The starting design was an antibody Fv directed at a Tn3 transposase DDE domain-containing protein from an unclassified Streptomyces.

Target sequence, possibly a single domain: MCGLLVTAGILPPRDENLALLTNWVARTVAELPTRHANLIRPFAEWHIIRDARRRSSRGRYTYAAHKGDCGNVLAAINFLNWLGTQHLSLSQLQQRHLDTWAIERPTLRSRSIPFLCWSTARRLCPPDLVIERSAAQLPGHFQAE

Starting design: VH: EVQLQESGAELMKPGASVKISCKATGYNFIKFSIEWIKQRPGHSLEWIGEIVIKLGLIYYNEKVKGKVTFTADASSNTAYMQLSSLTSEDSAVYYCARDKKALDYWGQGTTLTVSS VL: DIELTQSPATLSVTPGDSVSLSCRASQSVEDLLHWYQQKSHESPRLLIKYANQLESGIPSRFSGSGSGTDFTLSINSVETEDFGVYFCQQNSGTTVTFGGGTKLDIK

Computed backbone of the complex, before any changes:
């Protein structure tokens, strides 16, 4: 629908995959409780979308990339929900909690690393956490779910 | 019309417990968090914590951990805050507020007085 | 916790004056800073959300500006109903904090 003006040559070309991401983020954040929205929106907009815009400007933003970026945002949301079931906020996060997350949710843990790194840089959680573990966390190390 | 109605003023003895209610009307109660705020006379507002009703999640200010307990009853659209082991430091006005991006609706406040 | 410092603590003005109230955060809260008015014996009332978005039903003489760490609430042509205490509040982190307040008094 939104691409009709672009194909007519009236407006600059629009990256449809970037538009899918930005629209999805807006809708997803709108459905979150304020506490989670305020933690997720900056990550989604200033880390995920900002990086996607750079890739789009170089013609390197694919449909698969957009799905991956959405997945990273969903993993962040799932991590916050899980942390809440532990009666914890990000500021109370300790290494033992991250280790438990990795054991209970290995696929989501991999996807949540960008949010955890971003959160540490924003001082939302304690600075001495080890977000990425040693060789057992390398790409291609498959774990049964 | 959105409205938050708190329970009436309480006069309590040290060591007792009290439960303050916050009844919500005019909106979907479970959709938005309820925040609890303390204000001692002549002091600023102090955040006590929140209950994320939709997800069943509760967050307390570390300064009041062990002092307060939040609950909610979706069938009556009512949030509750229980304060235990009361001391004179607990004498204050307590507000509940709806968190929709900001605290857009506030209860009228519940005055708690703890005296020996 | 993110500390919010409001200044001045008290501001005495005559109706019709224009005023600016300051709120400074100890670290960036981006635009996640909100302003409230509390009149004597009343609950706080939301005035401005997201630093500069006027809440529905609030007079247009109120405005907000700033981002990051430095924020300003402005009242153009103060009216007698505007006297009271003004609080800033942030919800950008894992905790919610309020400033100490600025009392707006009649001169």
């Amino acid at each position: 629908m939104c691409g009709l003006l672009v194909t007519a040559g009236i407006l600059p070309p629009r990256d449809e995959n970037l538009a899918l991401l930005t629209n999805w983020v807006a809708r997803t954040v709108a459905e979150l409780p304020t506490r989670h929205a305020n933690l997720i929106r900056p990550f989604a907009e200033w880390h995920i979308i900002r990086d996607a815009r750079r890739r789009s400007s170089r013609g390197r933003y694919t449909y698969a990339a957009h799905k991956g970026d959405c997945g990273n945002v969903l993993a962040a949301i799932n991590f916050l929900n899980w942390l809440g079931t532990q009666h914890l906020s990000l500021s109370q996060l300790q290494q033992r909690h991250l280790d438990t997350w990795a054991i209970e949710r290995p696929t989501l843990r991999s996807r949540s690393i960008p949010f955890l790194c971003w959160s540490t840089a924003r001082r939302l959680c304690p600075p001495d956490l080890v977000i990425e573990r040693s060789a057992a966390q390398l790409p291609g190390h498959f774990q049964a779910e | 019309e959105v409205q938050l109605q708190e329970s009436g003023a309480e006069l309590m003895k040290p060591g007792a417990s009290v439960k303050i209610s916050c009844k919500a009307t005019g909106y979907n109660f479970i959709k938005f968090s309820i925040e609890w705020i303390k204000q001692r006379p002549g002091h600023s507002l102090e955040w006590i914590g929140e209950i994320v009703i939709k997800l069943g999640l509760i967050y307390y200010n570390e300064k009041v951990k062990g002092k307060v307990t939040f609950t909610a009853d979706a069938s009556s659209n009512t949030a509750y805050m229980q304060l235990s082991s009361l001391t004179s430091e607990d004498s204050a006005v307590y507000y509940c507020a709806r968190d929709k991006k900001a605290l857009d609706y506030w209860g009228q406040g519940t005055t708690l007085t703890v005296s020996s | 916790d993110i500390e919010l410092t409001q200044s001045p603590a008290t501001l005495s003005v005559t109706p019709g004056d224009s005023v600016s109230l300051s709120c400074r955060a100890s670290q960036s809260v981006e635009d996640l800073l909100h302003w409230y008015q509390q009149k004597s014996h009343e609950s706080p009332r939301l005035l401005i959300k997201y630093a500069n978005q006027l809440e529905s039903g609030i007079p247009s003489r109120f405005s907000g500006s700033g981002s990051g760490t430095d924020f300003t609430l402005s009242i153009n042509s103060v009216e007698t109903e505007d006297f009271g205490v003004y609080f800033c509040q942030q919800n950008s982190g894992t905790t919610v904090t309020f400033g100490g307040g600025t009392k707006l008094d009649i001169k």

All structures and effects on binding described here were predicted computationally, not measured. Residues were numbered sequentially along each chain rather than by an antibody scheme.

The heavy chain sat over target P33, T34 and R35, with heavy-chain E50 forming a salt bridge to R35. The light chain covered the adjoining helical surface, where its N91 hydrogen-bonded to target N38 and its D31 and E30 paired with target R41 and R122, respectively. Each variant was compared with the parent sequence, meaning the best design up to that point.

## Variant 1: light-chain L32I

Light-chain L32, in CDR-L1, rested against target N38. The predicted effect of L32I on binding was an improvement, and the mutation was carried forward. Isoleucine kept that contact, and light-chain Y50 gained a hydrogen bond to N38. Moving the side-chain branch closer to the backbone may have helped the tyrosine reach its partner.

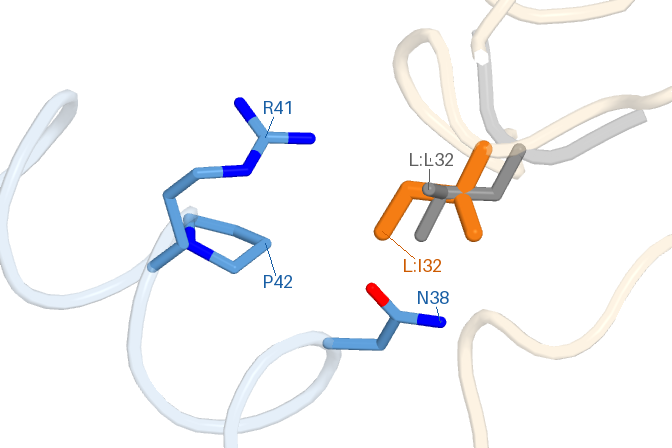
Light-chain L32I is shown with the old side chain in gray, the new one in orange, and target N38, R41 and P42 in blue. Dashes in these pictures mark polar contacts in a single prediction; the discussion ignores those that don't recur across predictions.

## Variant 2: heavy-chain K100N and K101R

In CDR-H3, heavy-chain K100 only grazed target T34, while K101 bonded to it through its own backbone. The K100N/K101R variant was predicted to be affinity-enhancing and became the parent sequence. N100 remained peripheral. R101 kept the backbone bond and added hydrogen bonds to target T34 and the backbone of target V29, A30 and L32. Arginine's several donors suit the exposed carbonyls at a helix end, a plausible source of the gain, although neither mutation was tested alone.

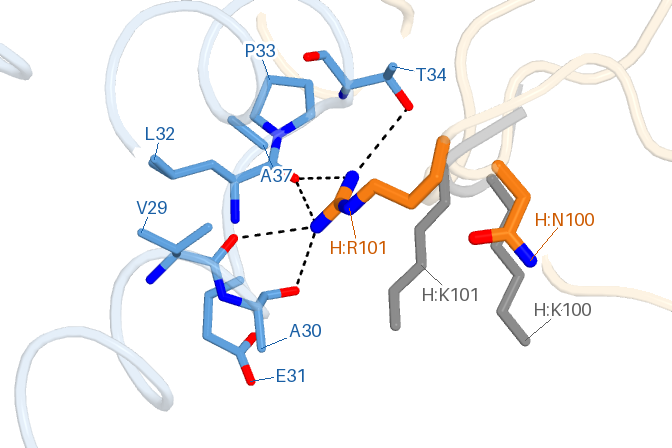
Heavy-chain K100N and K101R are shown with target V29 through T34 and A37.

## Variant 3: light-chain G93M

Light-chain G93, in CDR-L3, made only glancing contact with target R35, L39 and L124. In this binder, G93M reduced predicted binding and was not retained. Methionine lay against target L124, but that hydrophobic contact may not have repaid the loss of glycine's small size or backbone freedom.

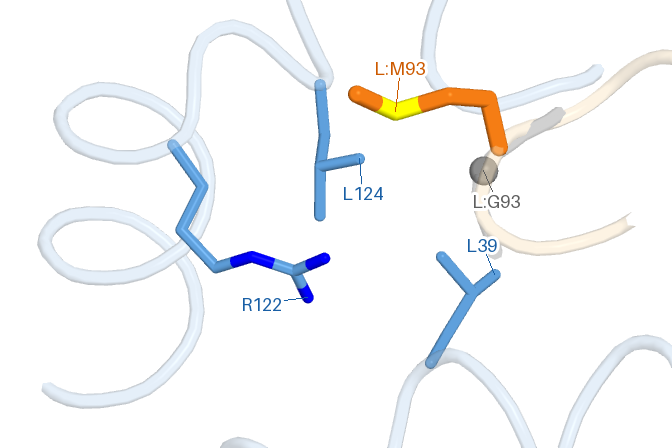
Light-chain G93M is shown with target L39, R122 and L124.

## Variant 4: heavy-chain L57T

Heavy-chain L57, in CDR-H2, lay against target G84. Carrying L57T, the Fv was expected to bind much like the parent sequence, which was kept. Threonine still met G84, although heavy-chain E50 lost its packing against target R35. The G84 contact apparently did not require a large hydrophobic side chain.

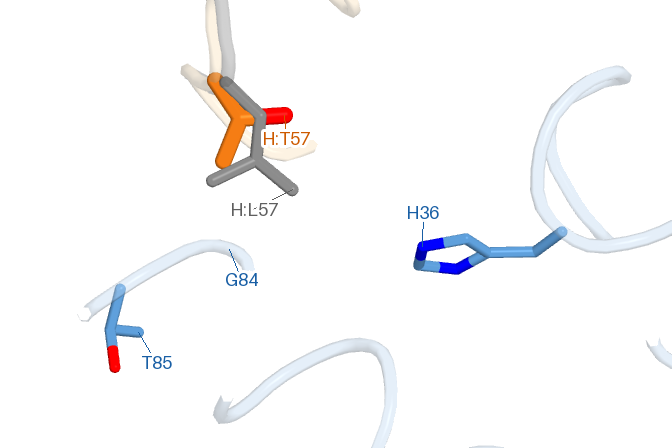
Heavy-chain L57T is shown with target H36, G84 and T85.

## Variant 5: heavy-chain V52I and light-chain V96F

Heavy-chain V52 touched target P33, whereas light-chain V96 had no consistent target contact. The computed effect of V52I with V96F was neutral, and neither was retained. Isoleucine kept the P33 contact, and both new side chains reached target R35. That arginine was already well engaged, so further packing may have added little.

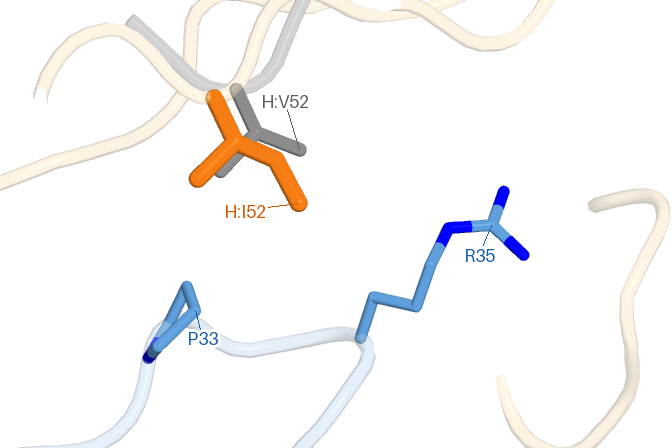
Heavy-chain V52I is shown with target P33 and R35.

## Variant 6: light-chain Y50L

Light-chain Y50, in CDR-L2, hydrogen-bonded to target N38. Variant Y50L was modelled as affinity-lowering and was set aside. Leucine could not form that bond and only brushed target R41. Heavy-chain R101 lost its bonds to target V29 and A30 and lay near the like-charged R41, and heavy-chain D99 lost a bond to target T34. A new contact between light-chain Q27 and target R123 did not compensate. The tyrosine may have helped position CDR-H3 as well as holding N38.

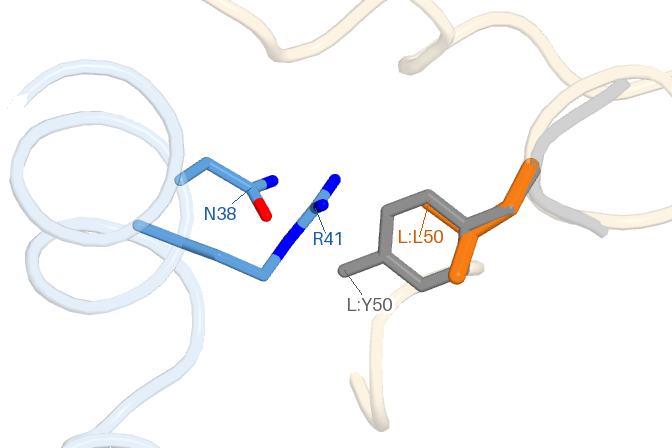
Light-chain Y50L is shown with target N38 and R41.

## Variant 7: light-chain G93L

Light-chain G93 lay at the fringe of target R35, L39 and L124. G93L reduced modelled binding, so glycine stayed. Leucine scarcely reached L124. Heavy-chain R101 gained packing against target T34, but heavy-chain D99 lost its backbone bond there. Packing also lapsed between heavy-chain Y59 and target S89, and between light-chain E30 and target P42. As with methionine, the loop seemed to accommodate bulk poorly.

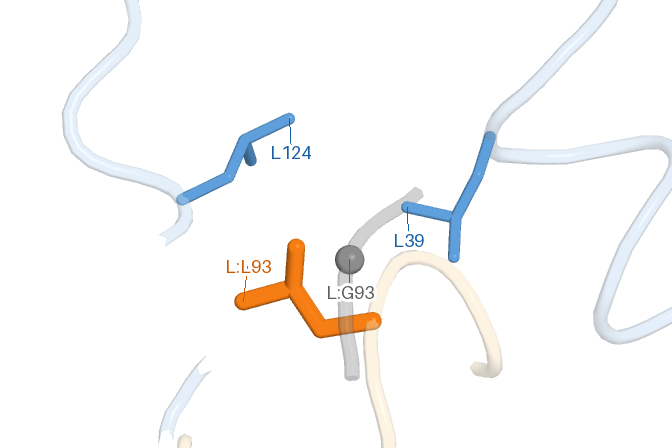
Light-chain G93L is shown with target L39 and L124.

## Variant 8: heavy-chain L57S

Heavy-chain L57 contacted target G84 through packing alone. With L57S, predicted binding was about that of the parent sequence, and leucine was kept. Serine preserved the contact and hydrogen-bonded to the G84 backbone, while the backbone of heavy-chain I58 bonded to target H87. These new bonds may simply have replaced bonds to water.

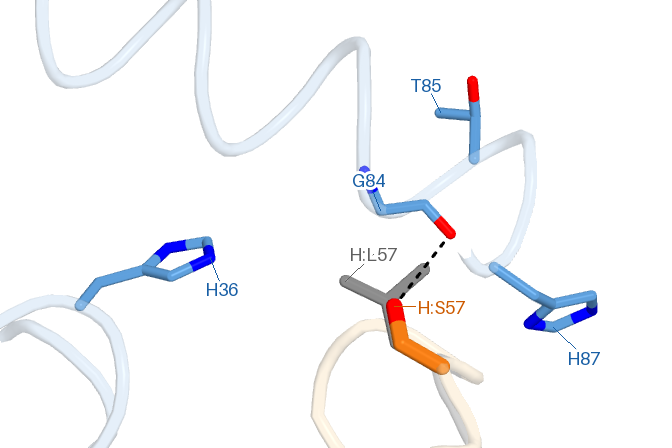
Heavy-chain L57S is shown with target H36, G84, T85 and H87.

## Variant 9: light-chain Y50D

This mutation replaced light-chain Y50, a hydrogen-bond partner of target N38, with a short acidic residue. Its predicted effect on binding was a reduction, and it was not retained. Aspartate lost the N38 bond and made only marginal contact with target R41, without a salt bridge. Bonds from heavy-chain D99 to target T34 and from heavy-chain R101 to target V29 and A30 again disappeared, suggesting that polarity could not substitute for tyrosine's ring and reach.

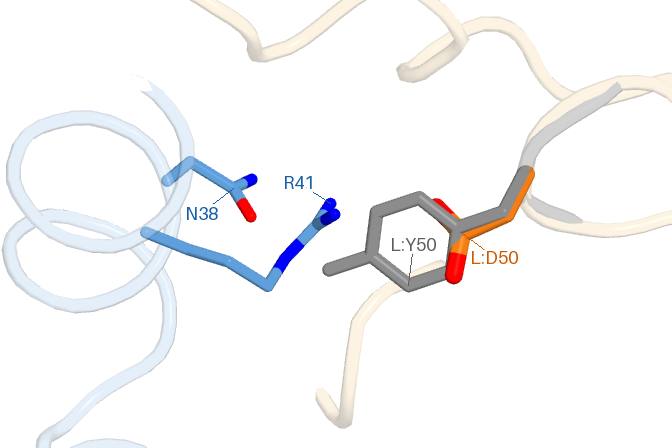
Light-chain Y50D is shown with target N38 and R41.

## Variant 10: light-chain E30F

Light-chain E30, in CDR-L1, touched target P42 and R122 and formed a salt bridge with the latter. Variant E30F was computed to be affinity-enhancing and became the parent sequence. Phenylalanine nestled against target P42, W46, W118 and R122, and light-chain I32 also reached P42. Covering this largely nonpolar patch probably outweighed losing both the salt bridge and the contacts of light-chain T94 with target S89 and S91.

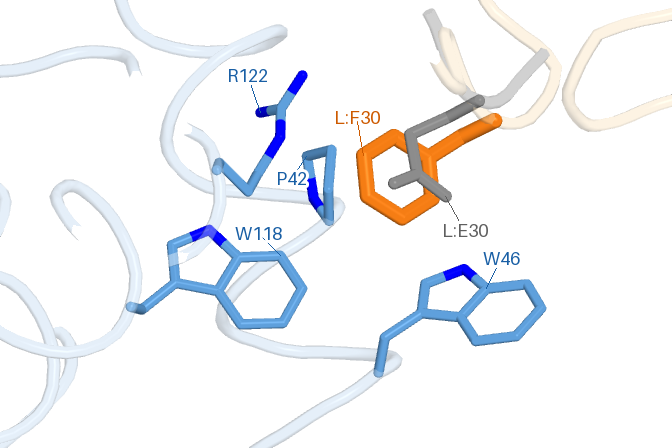
Light-chain E30F is shown with target P42, W46, W118 and R122.

## Variant 11: heavy-chain D99S

Heavy-chain D99, in CDR-H3, held target T34 through packing and through backbone and side-chain hydrogen bonds. D99S did not appreciably alter predicted binding and was not carried forward. Serine kept both kinds of bond but not the packing, and heavy-chain R101 lost its side-chain bond to T34. The negative charge appeared dispensable.

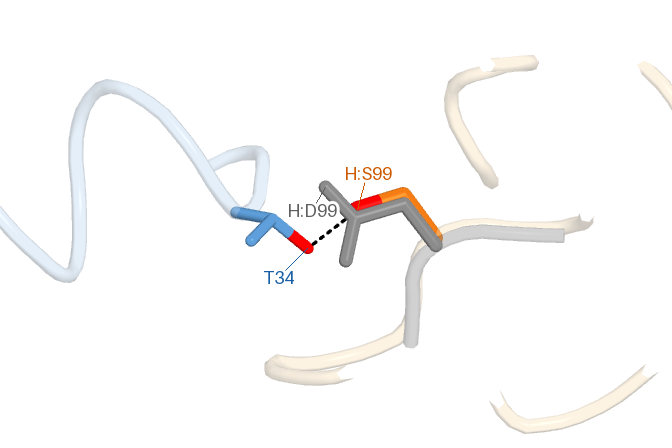
Heavy-chain D99S is shown with target T34.

## Variant 12: heavy-chain V52H

Heavy-chain V52, in CDR-H2, rested on target P33. Carrying V52H, the Fv was expected to bind about as well as the parent sequence, which remained in place. Histidine only skimmed P33, and hydrogen bonds were lost from heavy-chain K54 to target E31 and from heavy-chain D99 to target T34. The contacts did not explain why these losses were tolerated.

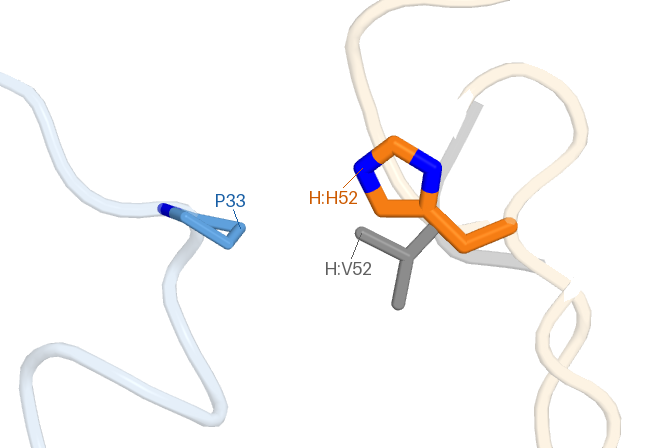
Heavy-chain V52H is shown with target P33.

## Variant 13: heavy-chain L57K and light-chain I32L

Heavy-chain L57 touched target G84, and light-chain I32 touched target N38 and P42. The predicted effect of L57K with I32L was a large reduction in binding, and both were discarded. The new residues kept those contacts, and lysine added a bond to the G84 backbone. Heavy-chain R101 gained packing against target T34, but heavy-chain V52 lost its packing on target P33, and heavy-chain K54 and D99 lost bonds to target E31 and T34, respectively. Reversing the favorable L32I mutation probably contributed, but lysine's share could not be separated.

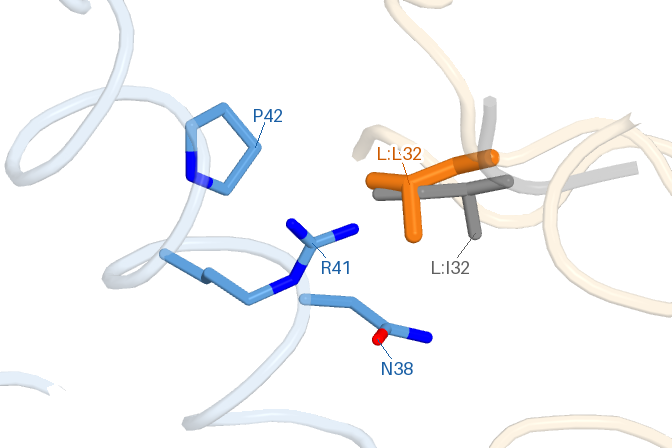
Light-chain I32L is shown with target N38, R41 and P42.

## Variant 14: heavy-chain D99G

Heavy-chain D99 engaged target T34 with both its side chain and its backbone. Variant D99G was predicted to be affinity-preserving, and aspartate was kept. Glycine retained only the backbone bond, and heavy-chain R101 lost its side-chain bond to T34. New bonds from the backbones of heavy-chain R101 to target N38 and light-chain S92 to target R122 may have compensated. As with serine, the backbone at position 99 seemed to matter more than the side chain.

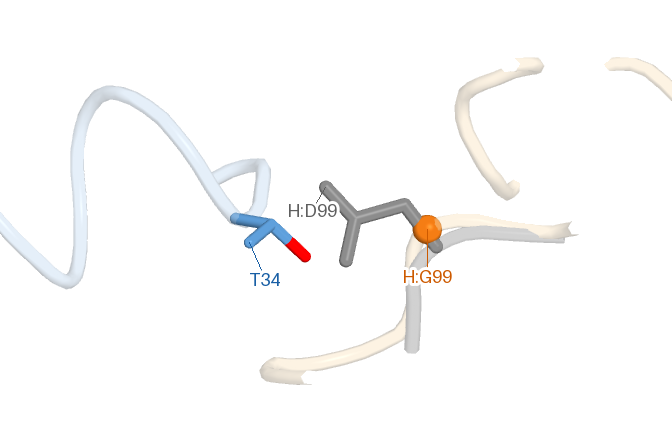
Heavy-chain D99G is shown with target T34.

## Final design and target preferences

The best design was variant 10, which combined heavy-chain K100N and K101R with light-chain E30F and L32I. Its predicted binding was far better than that of the starting design, and its interface was modelled with confidence.

Final sequence: VH: EVQLQESGAELMKPGASVKISCKATGYNFIKFSIEWIKQRPGHSLEWIGEIVIKLGLIYYNEKVKGKVTFTADASSNTAYMQLSSLTSEDSAVYYCARDNRALDYWGQGTTLTVSS VL: DIELTQSPATLSVTPGDSVSLSCRASQSVFDILHWYQQKSHESPRLLIKYANQLESGIPSRFSGSGSGTDFTLSINSVETEDFGVYFCQQNSGTTVTFGGGTKLDIK

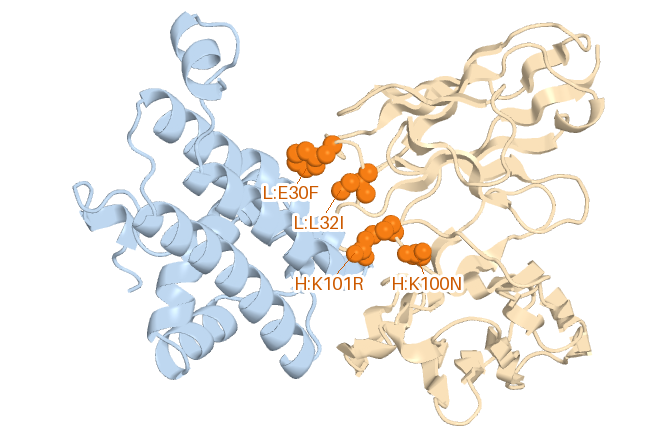
The whole final complex is shown with the target in pale blue, the binder in pale orange, and side chains that differ from the start as orange spheres.

The predictions favored an aromatic residue at light-chain position 30 against target P42, W46, W118 and R122, even at the cost of a salt bridge. Around target N38, they favored isoleucine at light-chain 32 and tyrosine at light-chain 50. They also favored arginine at heavy-chain 101, tested only alongside N100, donating hydrogen bonds to the backbone of target V29, A30 and L32. The salt bridges from heavy-chain E50 to target R35 and light-chain D31 to target R41 persisted, as did the bonds from light-chain N91 to target N38, but these positions were never varied.

Heavy-chain 52 tolerated isoleucine or histidine, 57 tolerated small hydroxyl residues, and 99 tolerated serine or glycine, all without predicted gain. The predictions disfavored bulk at light-chain G93, leucine or aspartate in place of light-chain Y50, and the pairing of heavy-chain L57K with a return to leucine at light-chain 32.